The target is RimM, a ribosome maturation factor from Ectothiorhodospiraceae, and the binder is a nanobody. The site consists largely of loops, flanked by helices and strands, and mixes exposed hydrophobic side chains with glutamates and other polar residues.

Target sequence: MIVQQTIRYPSPVLRRRGFSRKAMMDTDKDALKIPKKLIPVKIWVHPDGLVMGEVGEIFVHLQSYHQQGEEEPVEVMNNTDAFLAMRSRTSGELRFYNKHAVVRLEHEVSPNWEEPEFITRLGARLYLMDGSLLQGTIREILPPESSRLYDYINIFENRFIRLFLSDQVVTLVNKAYIVRAAEWRQLPPT

Starting nanobody: QVQLVESGGGLVQAGGSLRLSCAASGFTDRINSMHWYRQAPGKEREWVAAIFWSTGSTHYADSVKGRFTISRDNAKNTVYLQMNSLKPEDTAVYYCNVYLYYGGIVIRQYWGQGTQVTVSS

Co-folded model of the target and the binder:
């Protein structure tokens, strides 16, 4: 299920992180507007325990660099900001969620996403504290000698990991809420 | 802004050697890995070799194992491809590629403009 929303969003003040020098010379920066794009998301927040999750939109930076591309939702979730700004689809309200309380965040794969040629695909089952089960693939560039699920989840220090539920849908899962993880293989058991 | 600058390409006789360099700059994120790819005229791009920053491990396509060696200079964010026992089949544009982490996840890749390697018989 893909969440689709259109939202206008006043941005919280963003500090120096990640901005190029070019951005500071633009006299069209009245109203503190830094170019951003809205991404529809569905979010699950502990302890709300919402069965269906909440729909809304988050902001990502739109950067027009030579070969750099747009900010991805996983960058927003794993940056140094403690809170996530999200516009609720239902109310239009701008909310600030503590990232420690976000269990997972689901969004569509960007149409501009180009899967790297040298990629490891790991099938995984993630059993969450609320009793839900997520199944999908981790798609990351891992050294072949350290490319097992065990290796990935133990050397990956970020709060959120990326799990592809399909070629069109990705979920960002907060590791703090994973009770158990298991490899998931599509091949029949022997 | 991220830049990859390849150098060291040229014309060499079969059986000869070349060393390619690729210097990466202009980024703040940690390097996951650096790779060499190549593309011969009329053919699809082909992966050649990789070096991973976290482990230092190196990996090679079967077509180049034993002949090519990838290495890095830790201080300069530079990777090298030593190509020995070159064959006419190695003639291609060689591209450097870097994958960068943000938050432990590979979020971006960048390509150089390539350097031509021509192996004559």
């Amino acid at each position: 299920m893909i969440v689709q929303q259109t939202i206008r969003y006043p941005s919280p003040v963003l500090r120096r992180r990640g901005f190029s020098r070019k951005a500071m010379m633009d006299t069209d920066k009245d109203a503190l507007k830094i170019p951003k794009k809205l991404i529809p998301v569905k979010i699950w927040v502990h302890p709300d325990g919402l069965v269906m999750g909440e729909v809304g939109e988050i902001f990502v930076h739109l950067q027009s660099y030579h070969q750099q591309g747009e900010e991805e939702p996983v960058e927003v979730m794993n940056n140094t900001d403690a809170f996530l700004a999200m516009r609720s689809r239902t109310s239009g309200e701008l909310r600030f969620y503590n990232k420690h309380a976000v269990v997972r965040l689901e969004h569509e794969v960007s149409p501009n996403w180009e899967e790297p040629e040298f990629i490891t695909r790991l099938g995984a089952r993630l059993y969450l504290m609320d009793g839900s089960l997520l199944q999908g693939t981790i798609r990351e560039i891992l050294p072949p000698e350290s490319s097992r699920l065990y290796d990935y989840i133990n050397i990956f220090e970020n709060r959120f990991i990326r799990l592809f539920l399909s070629d069109q849908v990705v979920t960002l899962v907060n590791k703090a809420y994973i009770v158990r993880a298991a490899e998931w293989r599509q091949l029949p058991p022997t | 802004q991220v830049q990859l600058v390849e150098s060291g390409g040229g014309l060499v006789q079969a059986g000869g050697s070349l060393r390619l360099s690729c210097a990466a700059s202009g980024f703040t994120d940690r390097i996951n890995s650096m790779h060499w790819y190549r593309q011969a005229p009329g053919k699809e791009r082909e992966w050649v070799a990789a070096i991973f920053w976290s482990t230092g491990s190196t990996h090679y396509a079967d077509s180049v194992k034993g002949r090519f060696t990838i290495s890095r200079d830790n201080a300069k964010n530079t990777v090298y491809l030593q190509m020995n026992s070159l064959k006419p089949e190695d003639t291609a544009v060689y591209y450097c590629n870097v994958y960068l982490y943000y938050g432990g996840i590979v979020i971006r890749q960048y390509w150089g403009q390539g350097t031509q390697v021509t192996v004559s018989s």

Numbering runs sequentially along each chain, without an antibody scheme. All structures and binding changes here are computed predictions, not measurements. Each design is built on and compared with the template, the best design so far.

Initially, the nanobody's framework, CDR1 and CDR2 cover target Glu117, Phe118 and the stretch from Ile141 to Glu145, while CDR3 reaches target Gln68, Val74, Glu75 and Arg162.

Ile107Val, in CDR3, is predicted to diminish binding. The isoleucine lies against target Glu75, whereas the shorter valine meets target Ile141. Neighbouring binder Val106 trades Ile141 for target Val74 and Glu75, suggesting that one missing methyl group rearranges this part of the loop.

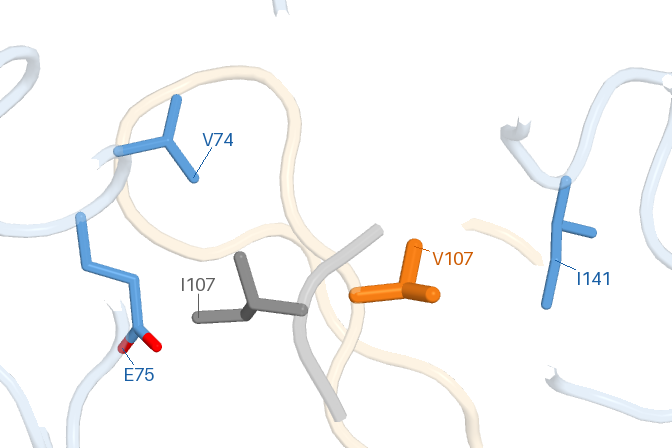
Ile107Val, with the old side chain gray, the new one orange, and target Val74, Glu75 and Ile141 blue. Each close-up shows one of several predicted models, with close polar atoms joined by dashes; the text goes by what most predictions agree on, which may be fewer bonds.

Val106Lys, next door, is expected to reduce affinity sharply. The valine rests on target Ile141 and hydrogen-bonds through its backbone to target Arg162. With lysine the nanobody cannot be placed reliably, perhaps because a long cation suits neither a hydrophobic neighbour nor an arginine.

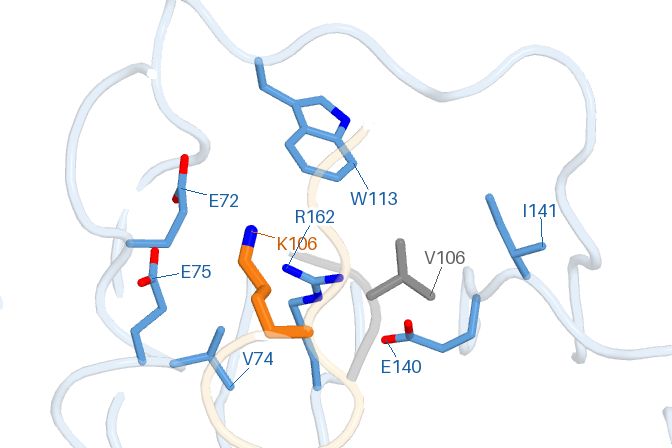
Val106Lys laid onto the template's pose, near target Trp113, Ile141 and Arg162.

Together, Ile105Tyr and Val106Ile in CDR3 are predicted to diminish binding greatly. Binder Ile105 sits against target Val74, Ile161 and Arg162, but tyrosine only grazes Glu140 and Asn158, and binder Ile106 hardly reaches Arg162. Added bulk may unseat the loop, though this design cannot separate the replacements.

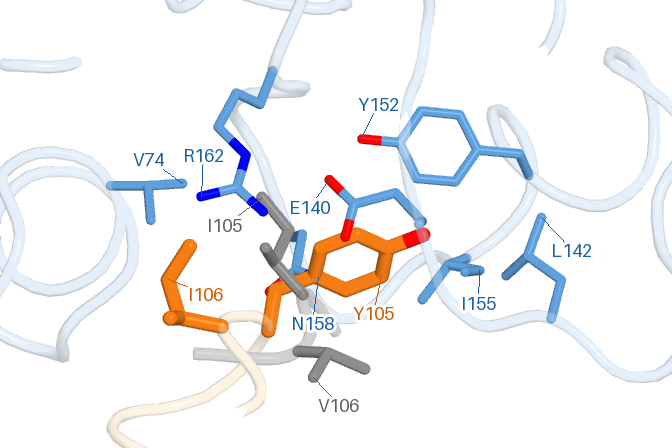
Ile105Tyr and Val106Ile among target Val74, Glu140, Asn158 and Arg162.

Pairing Asn32Arg in CDR1 with Arg108Lys in CDR3 is expected to enhance affinity. Arg32 preserves the asparagine's packing and hydrogen bond to the backbone of target Ile141. Lys108 gives up target Gln68 and a salt bridge with Glu75 to lie against Gln67. Binder Val2 now hydrogen-bonds to Gln68 and binder Phe27 meets target His66 and Gln67, while CDR2 sheds some contact with target Pro144 and Glu145. Either replacement could be responsible, and both enter the template.

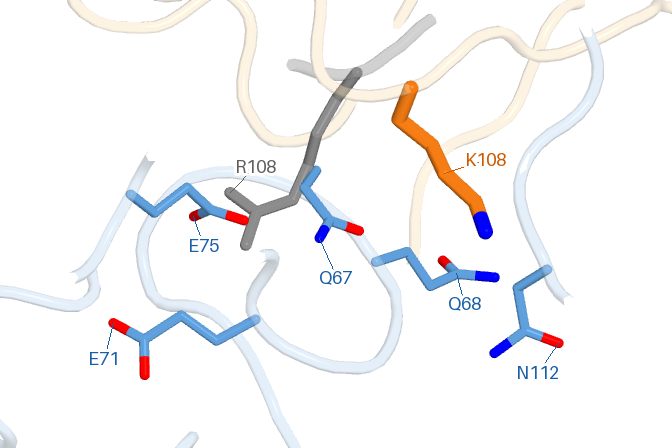
Arg108Lys beside target Gln67, Gln68 and Glu75.

With Leu100His in CDR3, binding is predicted to diminish. Leucine leans on target Gln67, while histidine merely brushes His66. Other contacts go too, including the hydrogen bond from binder Tyr37 to the backbone of target Phe118, so the disturbance seems to spread.

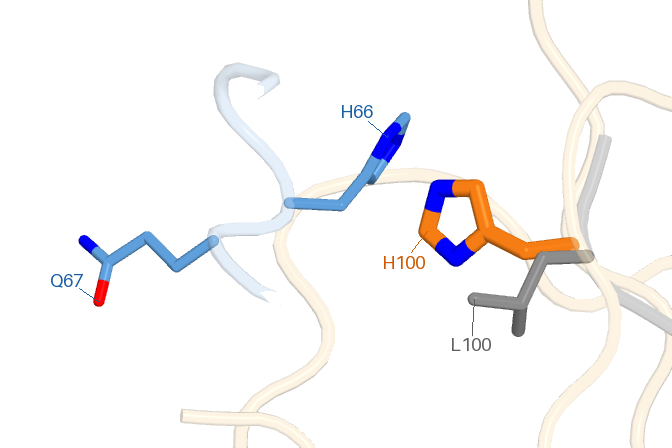
Leu100His with target His66 and Gln67.

A design combining Phe52Val in CDR2 and Lys108Thr in CDR3 is expected to reduce affinity severely. The phenylalanine spans target Phe118, Ile141, Leu142 and Pro143, and the lysine contacts target Gln67. Afterwards the nanobody docks differently, its new side chains only skimming target Glu145 and His66. Losing the ring over that hydrophobic patch is a plausible cause, but is not tested alone.

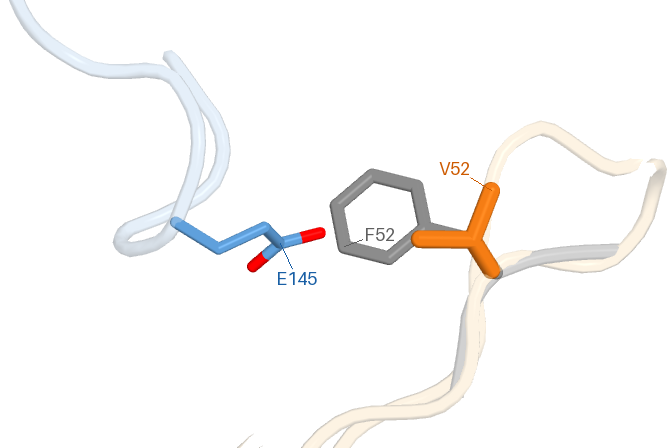
Phe52Val near target Glu145, with the old binder laid onto the new pose.

Arg32Met, in CDR1, is predicted to diminish binding drastically. Arginine both touches target Ile141 and hydrogen-bonds to its backbone, and with methionine no dependable binding mode emerges. Asparagine and arginine can donate a side-chain hydrogen bond and methionine cannot, which may be the difference.

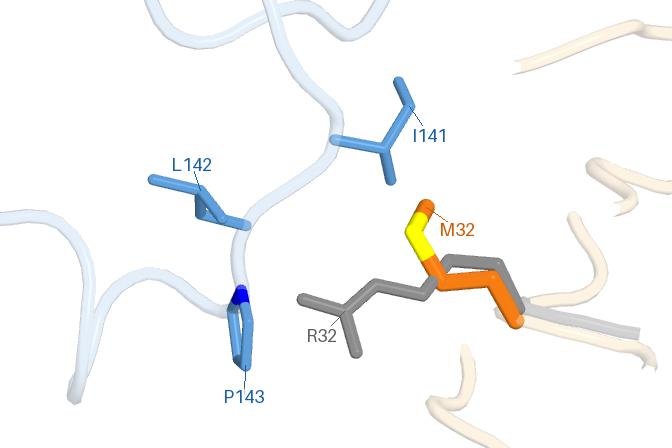
Arg32Met laid onto the template's pose, beside target Ile141, Leu142 and Pro143.

Thr28Leu, also in CDR1, is predicted to boost binding, and joins the template. Neither residue keeps steady contact with the target, and binder Phe27 loses touch with target Gln68. The contacts do not explain the gain.

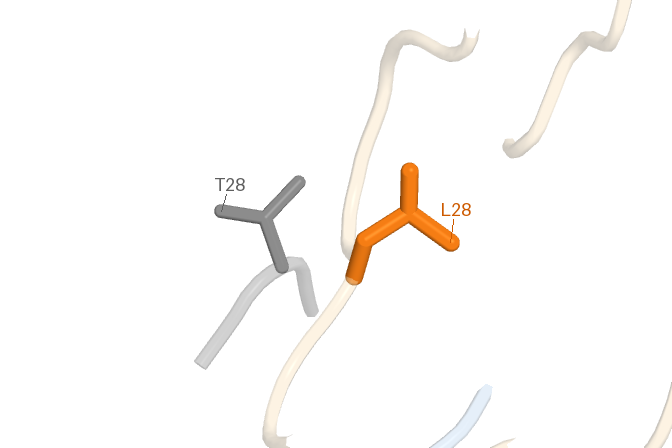
Thr28Leu, with no target residue close enough to draw.

Gly103Lys in CDR3 leaves expected affinity essentially unchanged. The backbone hydrogen bond to target Asn158 survives, and lysine adds packing against target Asn78, Glu157 and Asn158, plus a bond to the Asn78 backbone. However, binder Tyr102 loses its own bond there and binder Ile105 leaves target Arg162. Gains and losses may cancel, and glycine stays.

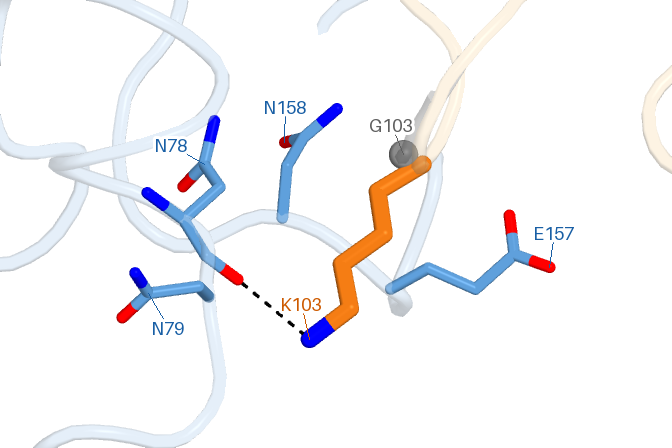
Gly103Lys with target Asn78, Asn79, Glu157 and Asn158.

In CDR1, Asp29Gln with Arg32Phe is expected to reduce affinity greatly. Position 29 scarcely touches target His66 either way. Phenylalanine abandons target Ile141 for Pro143, the nanobody shifts, and its Val2 and Tyr37 lose hydrogen bonds. This fits a need for a donor at position 32, although Gln29 may contribute.

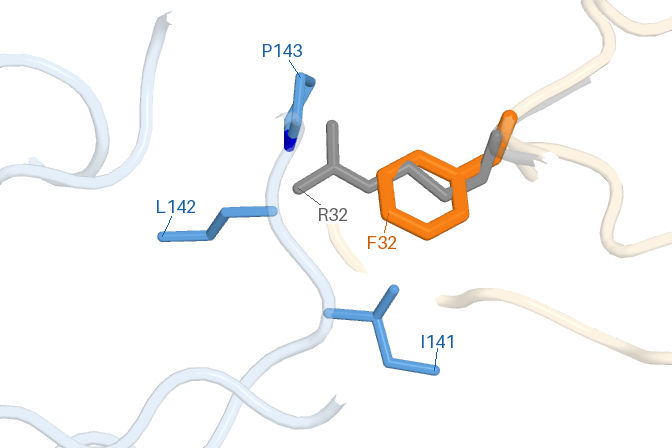
Arg32Phe near target Ile141, Leu142 and Pro143, with the old binder laid onto the new pose.

The CDR3 pair Tyr102Arg and Gly103Asn is predicted to diminish binding steeply. Tyrosine lies across target His66, Glu75, Asn78 and Asn79 and bonds to the Asn78 backbone, whereas arginine offers only a salt bridge to Glu75. Binder Asn103 keeps the backbone bond to target Asn158 and adds packing, so the lost aromatic surface is the likelier, though unproven, cause.

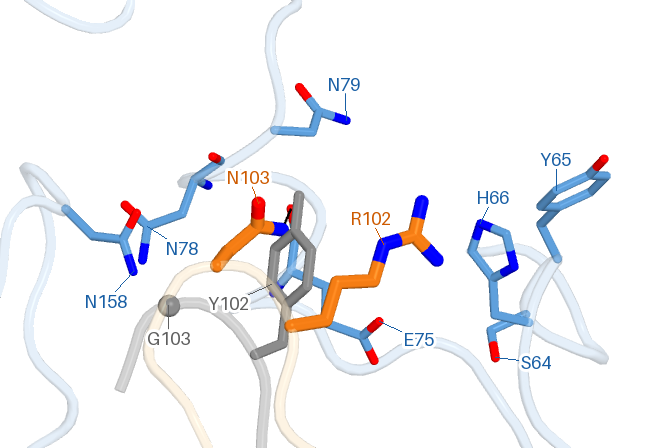
Tyr102Arg and Gly103Asn among target His66, Glu75, Asn78, Asn79 and Asn158.

Val106Ile on its own makes no appreciable difference to predicted binding and is not kept. This CDR3 residue retains its backbone bonds to target Glu140 and Arg162 and its contact with Ile141, though not with Trp113 or Pro116. That tolerance points to Tyr105 as the trouble in the earlier pair, albeit on a different template.

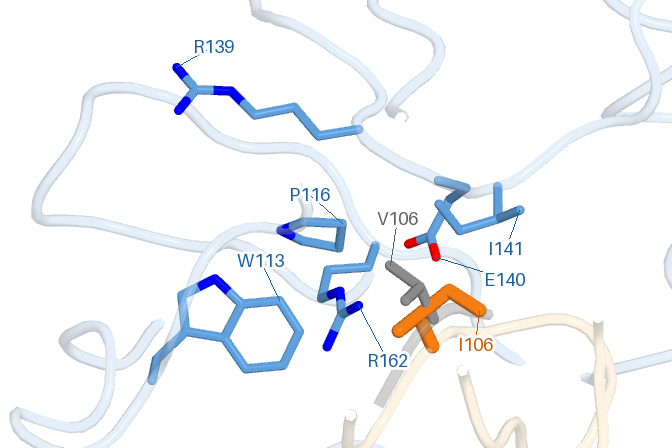
Val106Ile with target Trp113, Pro116, Glu140, Ile141 and Arg162.

After Arg30Lys in CDR1, affinity is expected to stay about level. Arginine has no steady partner in this template, while lysine forms a salt bridge with target Glu157. Exposed ion pairs often yield little, since water already solvates both charges well. The template keeps arginine.

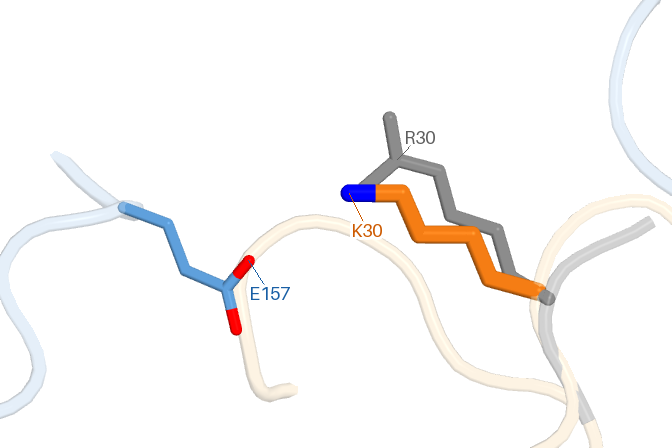
Arg30Lys beside target Glu157.

Gln109Tyr, in CDR3, is predicted to diminish binding. Glutamine hydrogen-bonds to the backbone of target Glu114, a residue that tyrosine hardly reaches. Binder Tyr110 and Trp111 also lose their packing against target Gln68 and Glu117, as though the ring unsettles its neighbours.

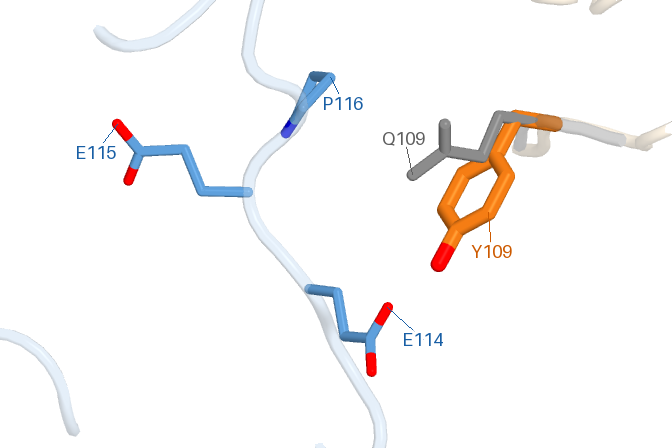
Gln109Tyr with target Glu114, Glu115 and Pro116.

The CDR3 replacement Leu100Thr is expected to reduce affinity. Threonine retains just a trace of leucine's contact with target Gln67, and binder Val106 comes away from target Trp113 and Pro116. Taken with histidine, this suggests that leucine's nonpolar reach matters.

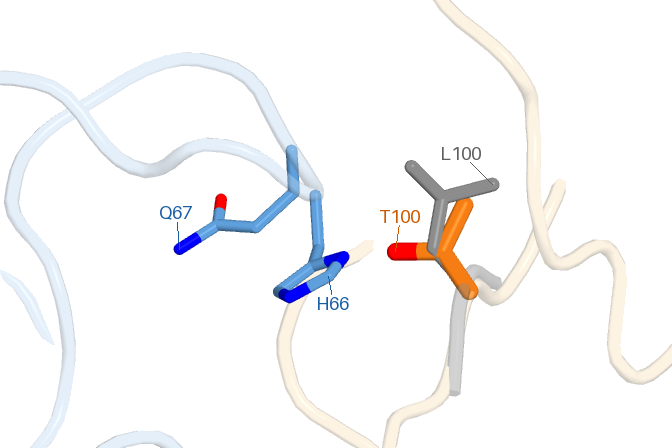
Leu100Thr near target His66 and Gln67.

Ile105Ala, in CDR3, is predicted to boost binding and is carried forward. Isoleucine contacts target Val74, Glu140, Ile161 and Arg162, and alanine keeps only Val74. Meanwhile the backbone of binder Gly103 gains a hydrogen bond to target Asn78 as binder Tyr102 loses its own. A smaller side chain may let the loop settle more comfortably, consistent with the poor showing of the tyrosine design.

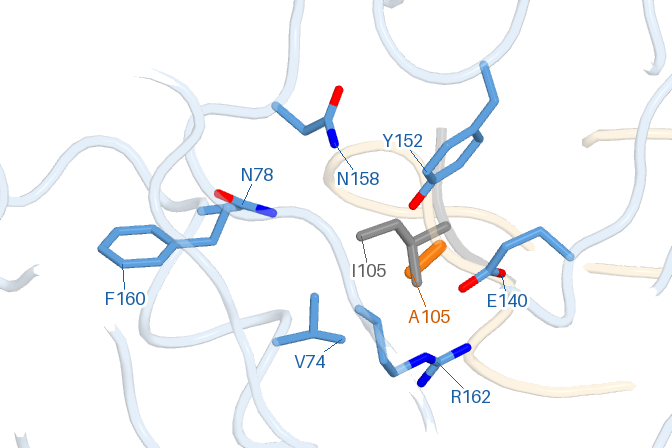
Ile105Ala among target Val74, Asn78, Glu140 and Arg162.

Tyr99Glu, in CDR3, is expected to reduce affinity dramatically. Tyrosine covers target Pro116, Phe118 and Ile141 and bonds to the Phe118 backbone. With glutamate the nanobody's placement becomes uncertain, probably because a charge replaces a ring on a hydrophobic patch bordered by acidic residues.

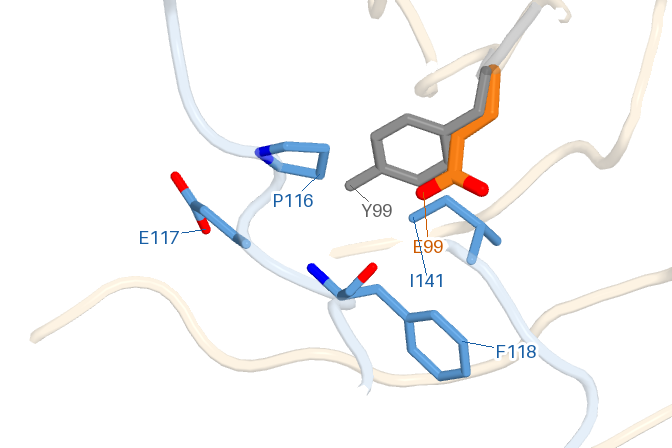
Tyr99Glu laid onto the template's pose, near target Pro116, Glu117, Phe118 and Ile141.

The best design overall carries Thr28Leu, Asn32Arg, Ile105Ala and Arg108Lys. Its interface is modelled with confidence, and it is predicted to bind far better than the starting nanobody.

Final sequence: QVQLVESGGGLVQAGGSLRLSCAASGFLDRIRSMHWYRQAPGKEREWVAAIFWSTGSTHYADSVKGRFTISRDNAKNTVYLQMNSLKPEDTAVYYCNVYLYYGGAVIKQYWGQGTQVTVSS

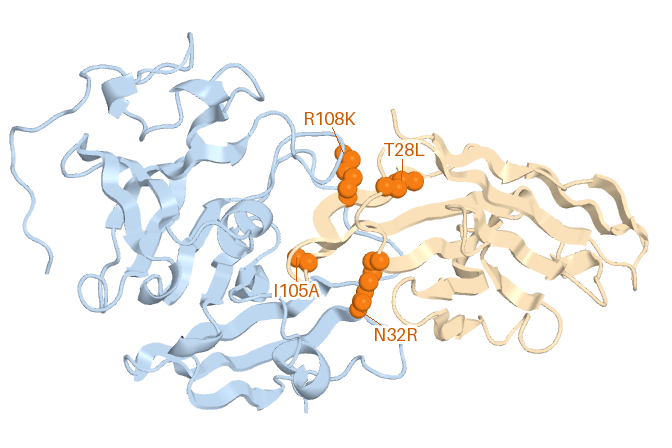
The final complex, with the target pale blue, the binder pale orange, and side chains that differ from the start as orange spheres.

Against RimM, the predictions favor aromatic cover for the patch around target Phe118 and Ile141, supplied by binder Tyr99 and Phe52 alongside His35 and Trp47. Around it they favor side chains that hydrogen-bond to exposed target backbone, as binder Arg32 and Gln109 do. In CDR3 they prefer leucine at 100, isoleucine at 107, valine or isoleucine at 106, a small residue at 105, and probably tyrosine at 102. Leu28 helps for no evident reason, and Lys108 is supported only in combination with Arg32.

They argue against glutamate at binder position 99, lysine at 106, nonpolar residues at 32 and, most likely, bulk at 105. An added salt bridge or a longer list of contacts is not, by itself, a sign of better predicted binding.